# Fitting an antibody to a bacterial STAS domain

The surface this antibody covers on its target, a bacterial STAS domain-containing protein, is mostly helical and bordered by loops. It mixes hydrophobic side chains with polar and charged ones. The binder is an Fv, made of a heavy variable domain (VH) and a light one (VL).

Target sequence: MEINLESNGIKIKGNCVIQELKPLQKTMLDIVESERSSVELDLSGVEAIDTAGVQLLAVCRNNTLEKDKTFRIIAESAVVREALKITGLESMLEDTKNV

Starting binder: VH: QVQLVQSGAEVKKPGASVKVSCKASGYTFTDYNINWMRQAPGQGLEWMGWIYPKNGETTYADKFQGRVTFTLDTSISTAYMELSRLRSDDTAVYYCARLGGKNVITFDGYWGQGTLVTVSS VL: DVVMTQSPLSLPVTLGQPASISCRSSQSDPLLAEAAFLHWYLQKPGQSPQLLIYLNSNRFSGVPDRFSGSGSGTDFTLKISRVEAEDVGVYYCMQELLDTKTFGQGTKLEIK

Folding the sequences together gives this model.
Amino acid sequence: MEINLESNGIKIKGNCVIQELKPLQKTMLDIVESERSSVELDLSGVEAIDTAGVQLLAVCRNNTLEKDKTFRIIAESAVVREALKITGLESMLEDTKNV
Amino acid sequence: QVQLVQSGAEVKKPGASVKVSCKASGYTFTDYNINWMRQAPGQGLEWMGWIYPKNGETTYADKFQGRVTFTLDTSISTAYMELSRLRSDDTAVYYCARLGGKNVITFDGYWGQGTLVTVSS
Amino acid sequence: DVVMTQSPLSLPVTLGQPASISCRSSQSDPLLAEAAFLHWYLQKPGQSPQLLIYLNSNRFSGVPDRFSGSGSGTDFTLKISRVEAEDVGVYYCMQELLDTKTFGQGTKLEIK
């Protein structure tokens, strides 16, 4: 998994799976606790996502909203979209569709 | 075609160790975690932890931390569970399993046939 | 530690009648309250467990449509609309929390 810090968030490439999540969890915590007013995730490069990966995205969103910050998935791969659909979390994508 | 084939039943004395093998076939061994569970006679399933064959990373359930060790031989697509300082209440059927999928959308579950370990004096 | 509580622990059912099994999580983590990372397994007599329902409500391949899962938050239910002889065994719920997994105690379904 590759994690790139962007000006307003995080870009992720590769596998968002339980055995590879620790660096991502740390990066998400740092961004949520930062002075930034928003957390934006570019998930277009995600090739695989398991149940733990989906859980970490939900935790990130919930922690962001608890800090009164905005949360957005600004792009997603097909595997992420389908994973959010099957887990009942498709509403996480609604903010990425705002124009 | 995915198969997990476990080693045969074992009888051990208290204080000994046991090592159960789990040979995988029909898939890329290094792509999936191997989970270990046990089931005491007449009791429910108990999750013991997992190992990731690609890099050997492990997670152990708190109850088993310090007594269980997961290892691998990737050249023969085999995972091992070793339980030390055996007690009579370690008598159980031990299972290996591939739980869930690489992706949520390919979620599945494949279990070994189980290995009875009997600990008696 | 998370505890998964199943009810009932023993379920005698007349052939052709419905059955319902509940599973409750002691976990109050907001992650679990938003989505169901809960699965159901069936262990038939003398066999290894097999996946029945994943992610609360999705039937695994080959599982008959008389099986259904539902629930949210901490409370989940497995239903069998009409019990058949092949449904005998022990049913387990299992919840995932990130890198850990916890099984319920099991519900033994028997034909009266």
């Amino acid at each position: 998994m590759e994690i790139n810090l962007e000006s307003n968030g995080i870009k992720i490439k590769g596998n968002c799976v339980i055995q590879e999540l620790k660096p991502l969890q740390k990066t998400m915590l740092d961004i949520v606790e930062s002075e930034r007013s928003s957390v934006e995730l570019d998930l277009s490069g995600v090739e695989a996502i398991d149940t733990a990966g989906v859980q970490l995205l939900a935790v990130c969103r919930n922690n962001t909203l608890e800090k009164d910050k905005t949360f957005r998935i600004i792009a997603e791969s097909a595997v992420v979209r389908e994973a959010l659909k099957i887990t009942g979390l498709e509403s996480m994508l609604e903010d990425t569709k705002n124009v | 075609q995915v198969q997990l084939v476990q080693s045969g039943a074992e009888v051990k004395k208290p204080g000994a160790s046991v090592k159960v093998s789990c040979k995988a076939s029909g898939y890329t061994f290094t792509d999936y975690n191997i989970n270990w569970m046990r089931q005491a006679p007449g009791q429910g399933l108990e999750w013991m932890g997992w190992i990731y064959p690609k890099n050997g990373e492990t997670t152990y359930a708190d109850k088993f931390q310090g007594r269980v060790t997961f290892t691998l031989d990737t050249s023969i697509s085999t995972a091992y569970m070793e339980l030390s300082r055996l007690r009579s209440d370690d008598t159980a059927v031990y299972y290996c399993a591939r739980l869930g999928g690489k992706n949520v959308i390919t979620f599945d579950g494949y279990w070994g046939q189980g290995t009875l370990v009997t600990v008696s004096s | 530690d998370v505890v998964m509580t199943q009810s009932p622990l023993s379920l005698p059912v007349t052939l052709g009648q419905p059955a319902s099994i509940s599973c409750r999580s002691s976990q109050s983590d907001p992650l679990l309250a938003e989505a169901a990372f809960l699965h159901w397994y069936l262990q038939k007599p003398g066999q290894s467990p097999q996946l029945l329902i994943y992610l609360n409500s999705n039937r695994f391949s080959g599982v008959p449509d008389r099986f259904s899962g539902s629930g949210s938050g901490t409370d989940f239910t497995l239903k069998i609309s009409r019990v058949e002889a092949e449904d005998v065994g022990v049913y387990y719920c299992m919840q995932e929390l990130l890198d850990t997994k916890t099984f319920g105690q099991g519900t033994k379904l028997e034909i009266k």

Numbering runs sequentially along each chain, without an antibody numbering scheme. Binder residues carry VH or VL, and all others belong to the target. Each variant is built on and compared with the incumbent, the best design so far. All structures and binding effects here are computed estimates that await experimental confirmation.

## VL against the helices

What is VL F37->Y, in CDR-L1, likely to do to binding?

Prediction: Likely diminish it. The phenylalanine rests against target T51, V54, Q55 and T87. Tyrosine adds a hydrogen bond to the Q55 backbone but gives up T87. The new bond may not repay the cost of fitting a hydroxyl into this patch, and the starting design remains the incumbent.

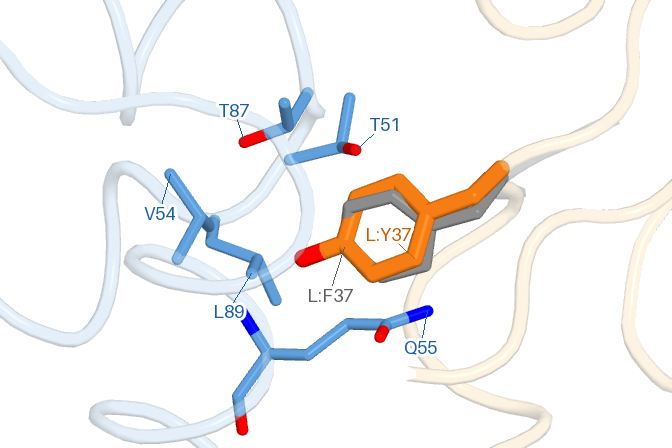
VL F37->Y is shown with the old side chain in gray, the new one in orange, and target T51, V54, Q55, T87 and L89 in blue. The close-ups each come from a single predicted structure, whose polar contacts are dashed; the text goes by what most predictions agree on, which may be fewer bonds.

Can the framework variant VL Y54->V out-bind the incumbent?

Prediction: No, it ties. Tyrosine leans on target I86, whereas the shorter valine has no lasting contact, so that packing appears dispensable. A tie leaves the incumbent in place.

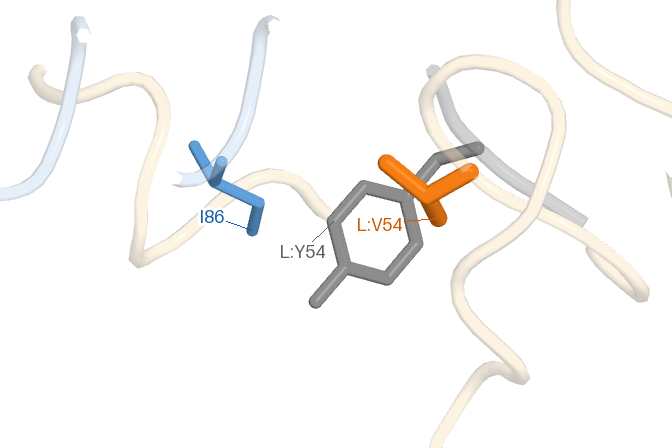
VL Y54->V is shown beside target I86.

What verdict would you give VL N58->V in CDR-L2 together with VL E96->S in CDR-L3?

Prediction: Unfavourable; binding goes down. Valine preserves the asparagine's contact with target I86. Serine keeps the backbone hydrogen bond to Q55 but loses the glutamate's hydrogen bond and packing with T51. Its shorter reach is a plausible cause, although the paired replacements cannot be judged separately.

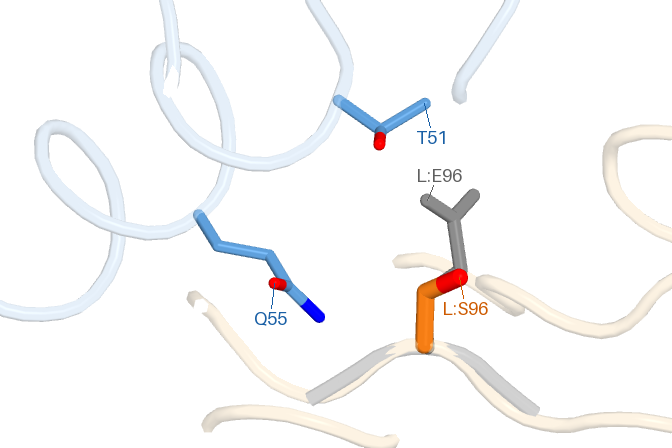
VL E96->S is shown with target T51 and Q55.

## CDR-H2 and the VL loops

What is the charge reversal VH E57->R, in CDR-H2, likely to do to binding?

Prediction: Likely nothing. The glutamate's salt bridge to target K22 disappears. Arginine instead hydrogen bonds to the Q19 backbone, and VH N33 also gains a bond to Q19. One polar arrangement seems to substitute for another.

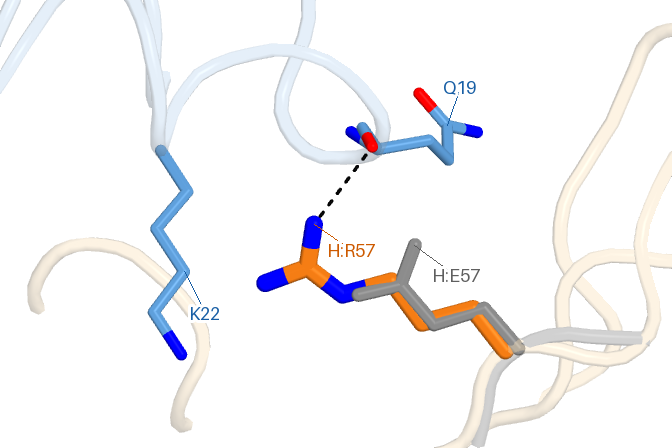
VH E57->R is shown with target Q19 and K22.

Can a CDR-L1 variant with VL A35->I and VL F37->R out-bind the incumbent?

Prediction: No, it falls far short. Isoleucine extends the alanine's contact with target L89 to V54, Q55 and T87. Arginine hydrogen bonds to T51 and Q55 but lacks the ring's packing on V54 and T87. Despite some gains elsewhere, VL L55 leaves I86 and T87, and VH E57 loses its salt bridge. A charge may be poorly accommodated where the ring sits, though crowding by isoleucine could also contribute.

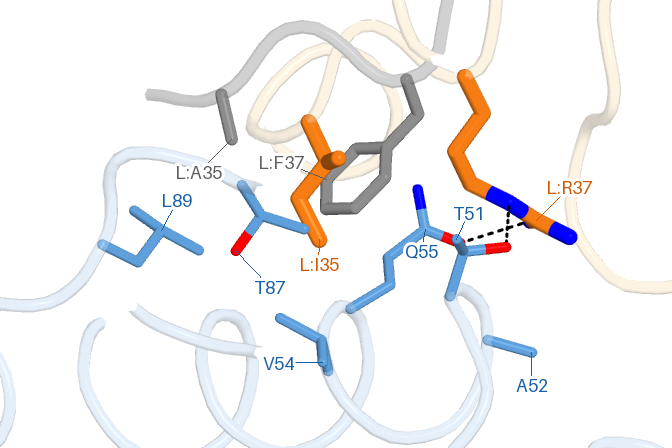
VL F37->R and VL A35->I are shown with target T51, A52, V54, Q55, T87 and L89.

What verdict would you give VL A35->H on its own?

Prediction: Neutral; binding is flat. Histidine retains the alanine's contact with target L89, touches G88 and hydrogen bonds to the G88 backbone. There is apparently room for a larger residue here, but no clear reward for this one.

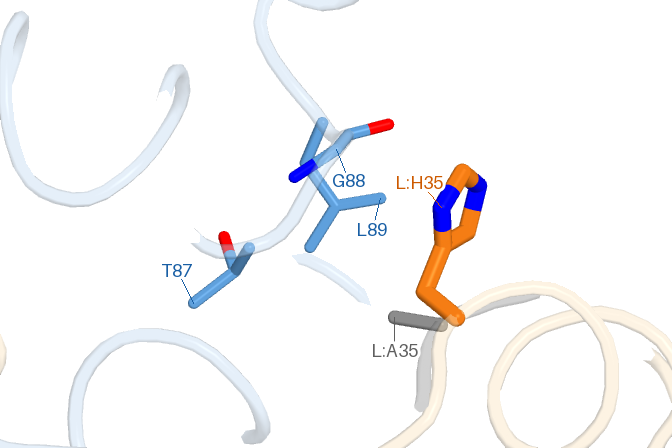
VL A35->H is shown with target T87, G88 and L89.

What is the neighbouring replacement VL E34->P likely to do to binding?

Prediction: Likely nothing. Glutamate forms a salt bridge with target R61 and a hydrogen bond with N62, and proline makes no persistent contact. Polar pairs on a surface compete with water, which may explain why these are so easily spared.

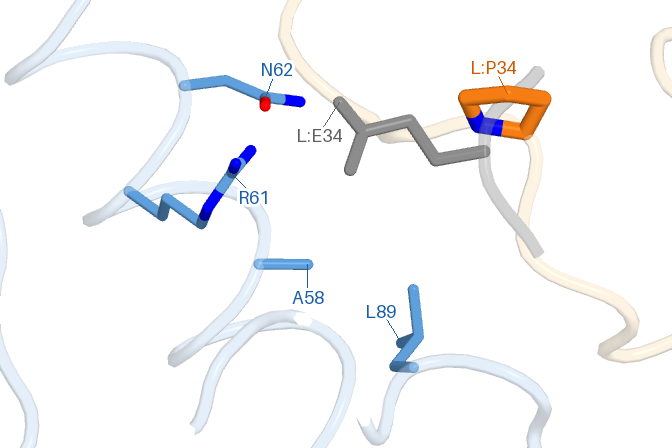
VL E34->P is shown with target A58, R61, N62 and L89.

Can VL P30->I in CDR-L1, paired with VL L97->Q in CDR-L3, out-bind the incumbent?

Prediction: No, it ties. Neither residue at VL 30 settles against the target, and both at VL 97 only graze Q55. VH N33 gains a hydrogen bond to Q19 while VL E96 loses its backbone bond to Q55. Both replaced positions look peripheral.

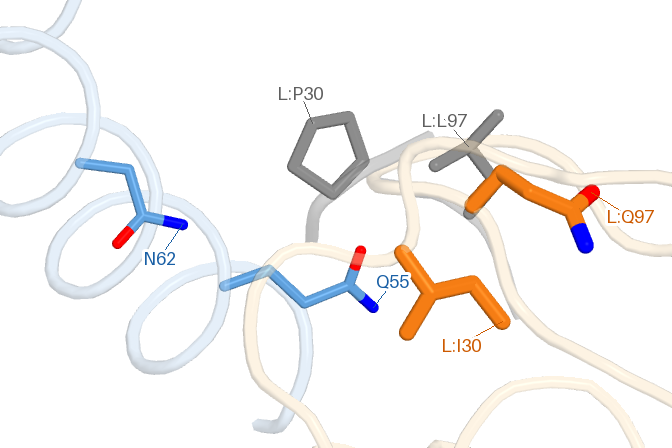
VL P30->I and VL L97->Q are shown with target Q55 and N62.

What verdict would you give VH Y52->L in CDR-H2 combined with VL E96->S?

Prediction: Unfavourable; binding goes down. Leucine keeps the tyrosine's contact with target Q19, but serine again lets go of T51, and VL D99 leaves I18. New contacts, including a salt bridge from VH K54 to E20, do not appear to compensate. Both variants containing this serine are predicted to bind less well, which casts suspicion on it without isolating it.

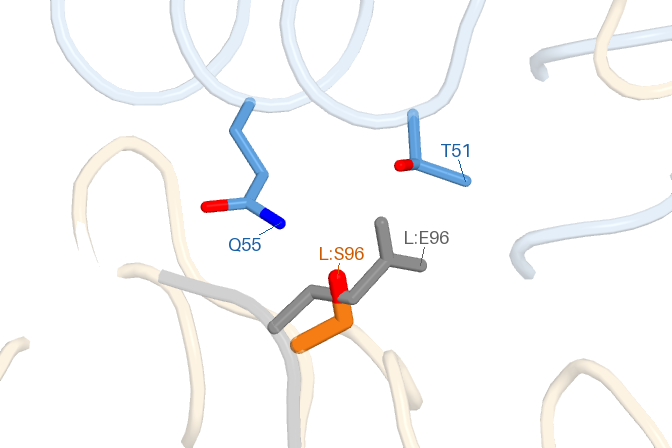
VL E96->S is shown in this variant with target T51 and Q55.

## Around CDR-L3 and CDR-H3

What are VL Y54->W in the framework and VL L98->S in CDR-L3 likely to do to binding?

Prediction: Likely diminish it. Tryptophan still meets target I86, although neighbouring VL L55 no longer does. Serine holds the backbone hydrogen bond to Q55 but lacks the leucine's packing there. Either the bulkier ring or the lost hydrophobic surface could be responsible.

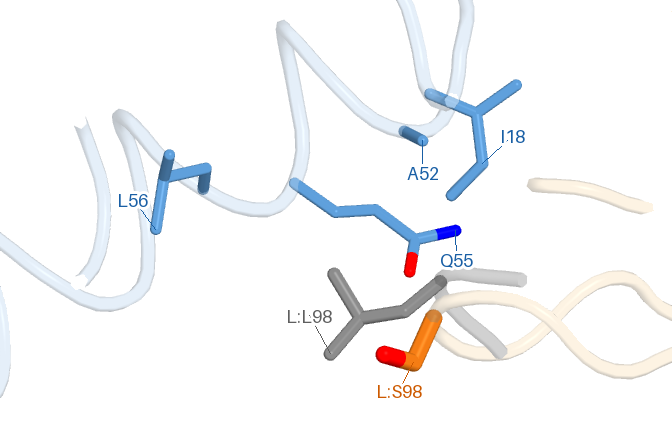
VL L98->S is shown with target I18, A52, Q55 and L56.

Can the CDR-H3 variant VH K102->P out-bind the incumbent?

Prediction: No, it ties. Lysine only brushes target V17, A48, I49 and D50. With proline, a hydrogen bond joins the loop's backbone to that of D50. The contacts do not explain why this brings no gain.

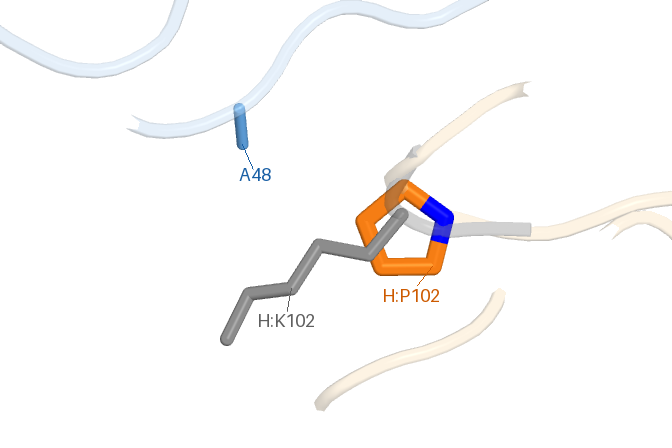
VH K102->P is shown beside target A48.

What verdict would you give VL L98->F?

Prediction: Favourable; binding goes up. Phenylalanine keeps the leucine's backbone hydrogen bond and packing with target Q55, and also reaches L56. Elsewhere, VH N33 bonds to Q19 and the VL L31 backbone to N62, while VL A35 leaves L89. The broader hydrophobic ring probably covers this part of the helix more fully. This variant becomes the incumbent.

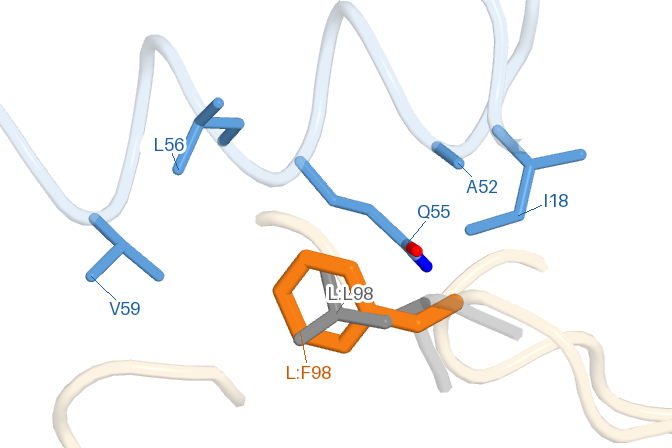
VL L98->F is shown with target I18, A52, Q55, L56 and V59.

What are VH I105->D in CDR-H3 and VL F37->Q in CDR-L1 likely to do to binding?

Prediction: Likely diminish it sharply. Aspartate stays against target E82, as isoleucine does, but brings like charges together. Glutamine retains T87 while losing the ring's contacts with T51, V54 and Q55, and VL N58 leaves I86. Charge repulsion and lost packing may both contribute.

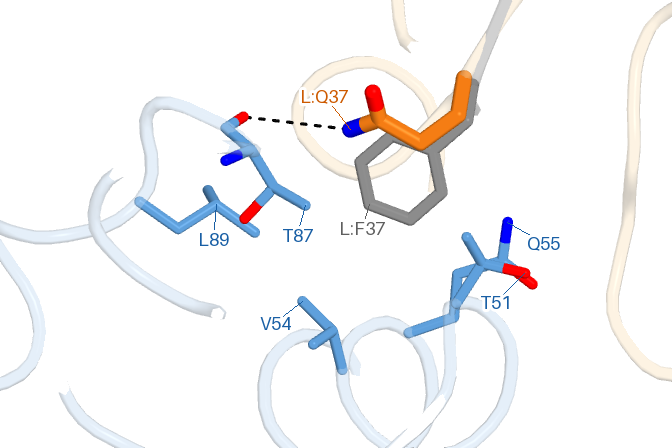
VL F37->Q is shown with target T51, V54, Q55, T87 and L89.

Can a variant with VH V104->P in CDR-H3 and VL D99->G in CDR-L3 out-bind the incumbent?

Prediction: Yes, it can. Valine makes a backbone hydrogen bond with target I49 and lies against D50, T51 and A83. Proline, which has no backbone NH to donate, keeps none of this. Glycine only skims I18 and A52, whereas aspartate packs against I18.

Their neighbours rearrange, however. VH I105 leaves E82 and gains D50, VH K102 also meets D50, and VH E57 settles against Q19 as VH N33 and VH Y52 release it. Rigid proline and flexible glycine may let the loops seat better, but neither can be credited alone. Both join VL F98 in the new incumbent.

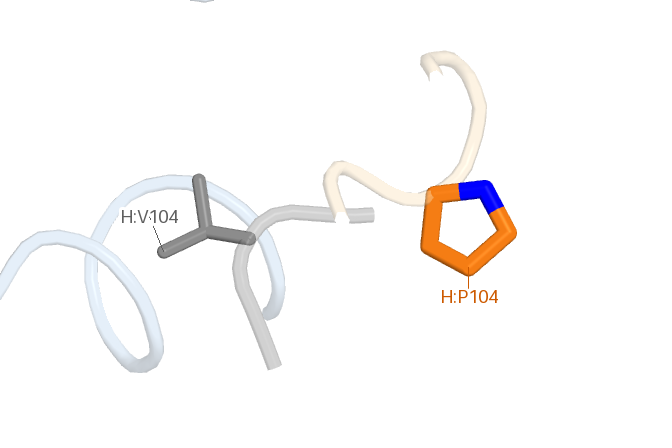
VH V104->P is shown with the old binder laid onto the new pose and no target residue close enough to draw.

What verdict would you give VH K102->P together with VH I105->G?

Prediction: Unfavourable; binding goes down. Proline trades the lysine's packing on target D50 for backbone hydrogen bonds with I49 and D50. Glycine loses the isoleucine's hold on D50, T51 and A83, merely grazing I86. VH P104 reaches A83 and VH Y52 regains Q19, but CDR-L1 sheds contacts with Q55, N63 and L89. Since VH K102->P is predicted to be neutral in the starting design, glycine is the likelier cause.

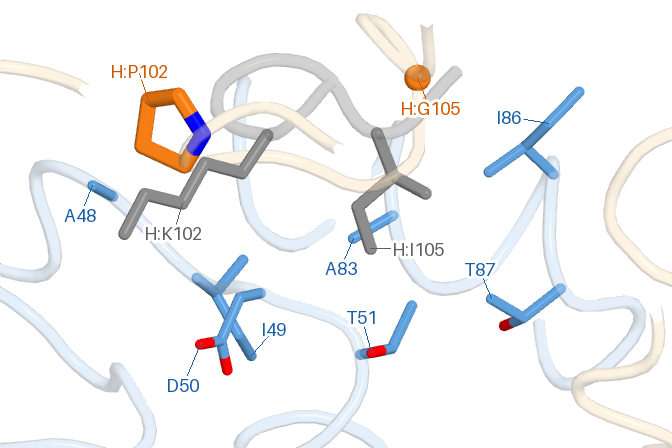
VH I105->G and VH K102->P are shown with target A48, I49, D50, T51, A83, I86 and T87.

What is VH I105->G alone likely to do to binding?

Prediction: Likely diminish it. Packing against target D50, T51 and A83 again gives way to a glancing touch on I86. VH N103 gains a bond to the I49 backbone but leaves A48, and VH P104 meets D50 as VH K102 releases it. With the replacement isolated, the isoleucine appears to supply packing, or a loop shape, that its neighbours cannot restore. The incumbent stays.

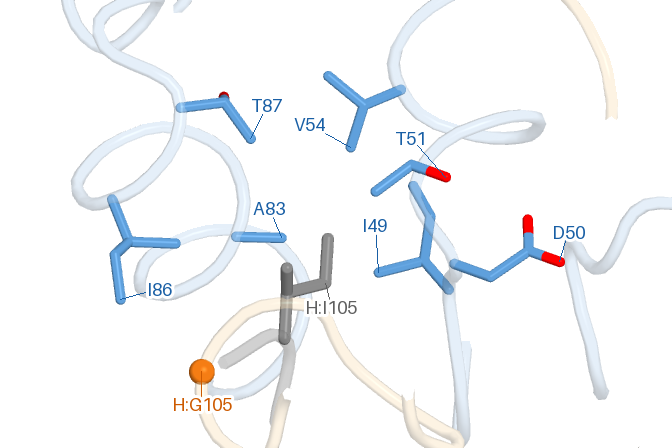
VH I105->G is shown with target I49, D50, T51, V54, A83, I86 and T87.

## The whole interface

The best design carries VL L98->F, VH V104->P and VL D99->G, and is predicted to bind better than the start, with a confidently modelled interface.

Final binder: VH: QVQLVQSGAEVKKPGASVKVSCKASGYTFTDYNINWMRQAPGQGLEWMGWIYPKNGETTYADKFQGRVTFTLDTSISTAYMELSRLRSDDTAVYYCARLGGKNPITFDGYWGQGTLVTVSS VL: DVVMTQSPLSLPVTLGQPASISCRSSQSDPLLAEAAFLHWYLQKPGQSPQLLIYLNSNRFSGVPDRFSGSGSGTDFTLKISRVEAEDVGVYYCMQELFGTKTFGQGTKLEIK

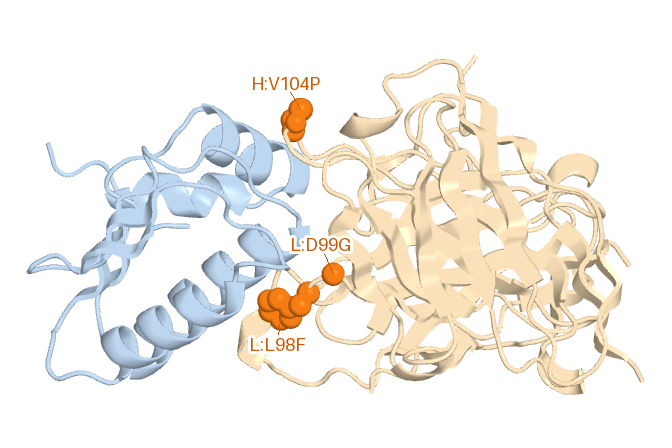
The final complex is shown with the target in pale blue, the binder in pale orange, and side chains that differ from the start as orange spheres.

The predictions favour hydrophobic packing around target T51 and Q55. Phenylalanine suits VL 37, where it covers T51, Q55, T87 and L89 in the final model, and VL 98, where it covers A52, Q55 and L56. Isoleucine at VH 105 supplies bulk against D50, T51 and A83. Glutamate at VL 96, long enough to hydrogen bond with T51, also seems worth keeping, though that evidence comes from paired replacements. Proline at VH 104 and glycine at VL 99 are favoured as a pair, perhaps for their effect on loop shape.

Predicted binding changes little with the single replacements tried at VH 57, VH 102, VL 34, VL 35 and VL 54, even when a salt bridge is lost. The predictions argue against tyrosine at VL 37 and glycine at VH 105, and most strongly against the combinations that put arginine or glutamine at VL 37, the latter alongside aspartate at VH 105. Overall, they favour keeping well-fitted nonpolar side chains at the centre of this surface over exchanging them for extra hydrogen bonds.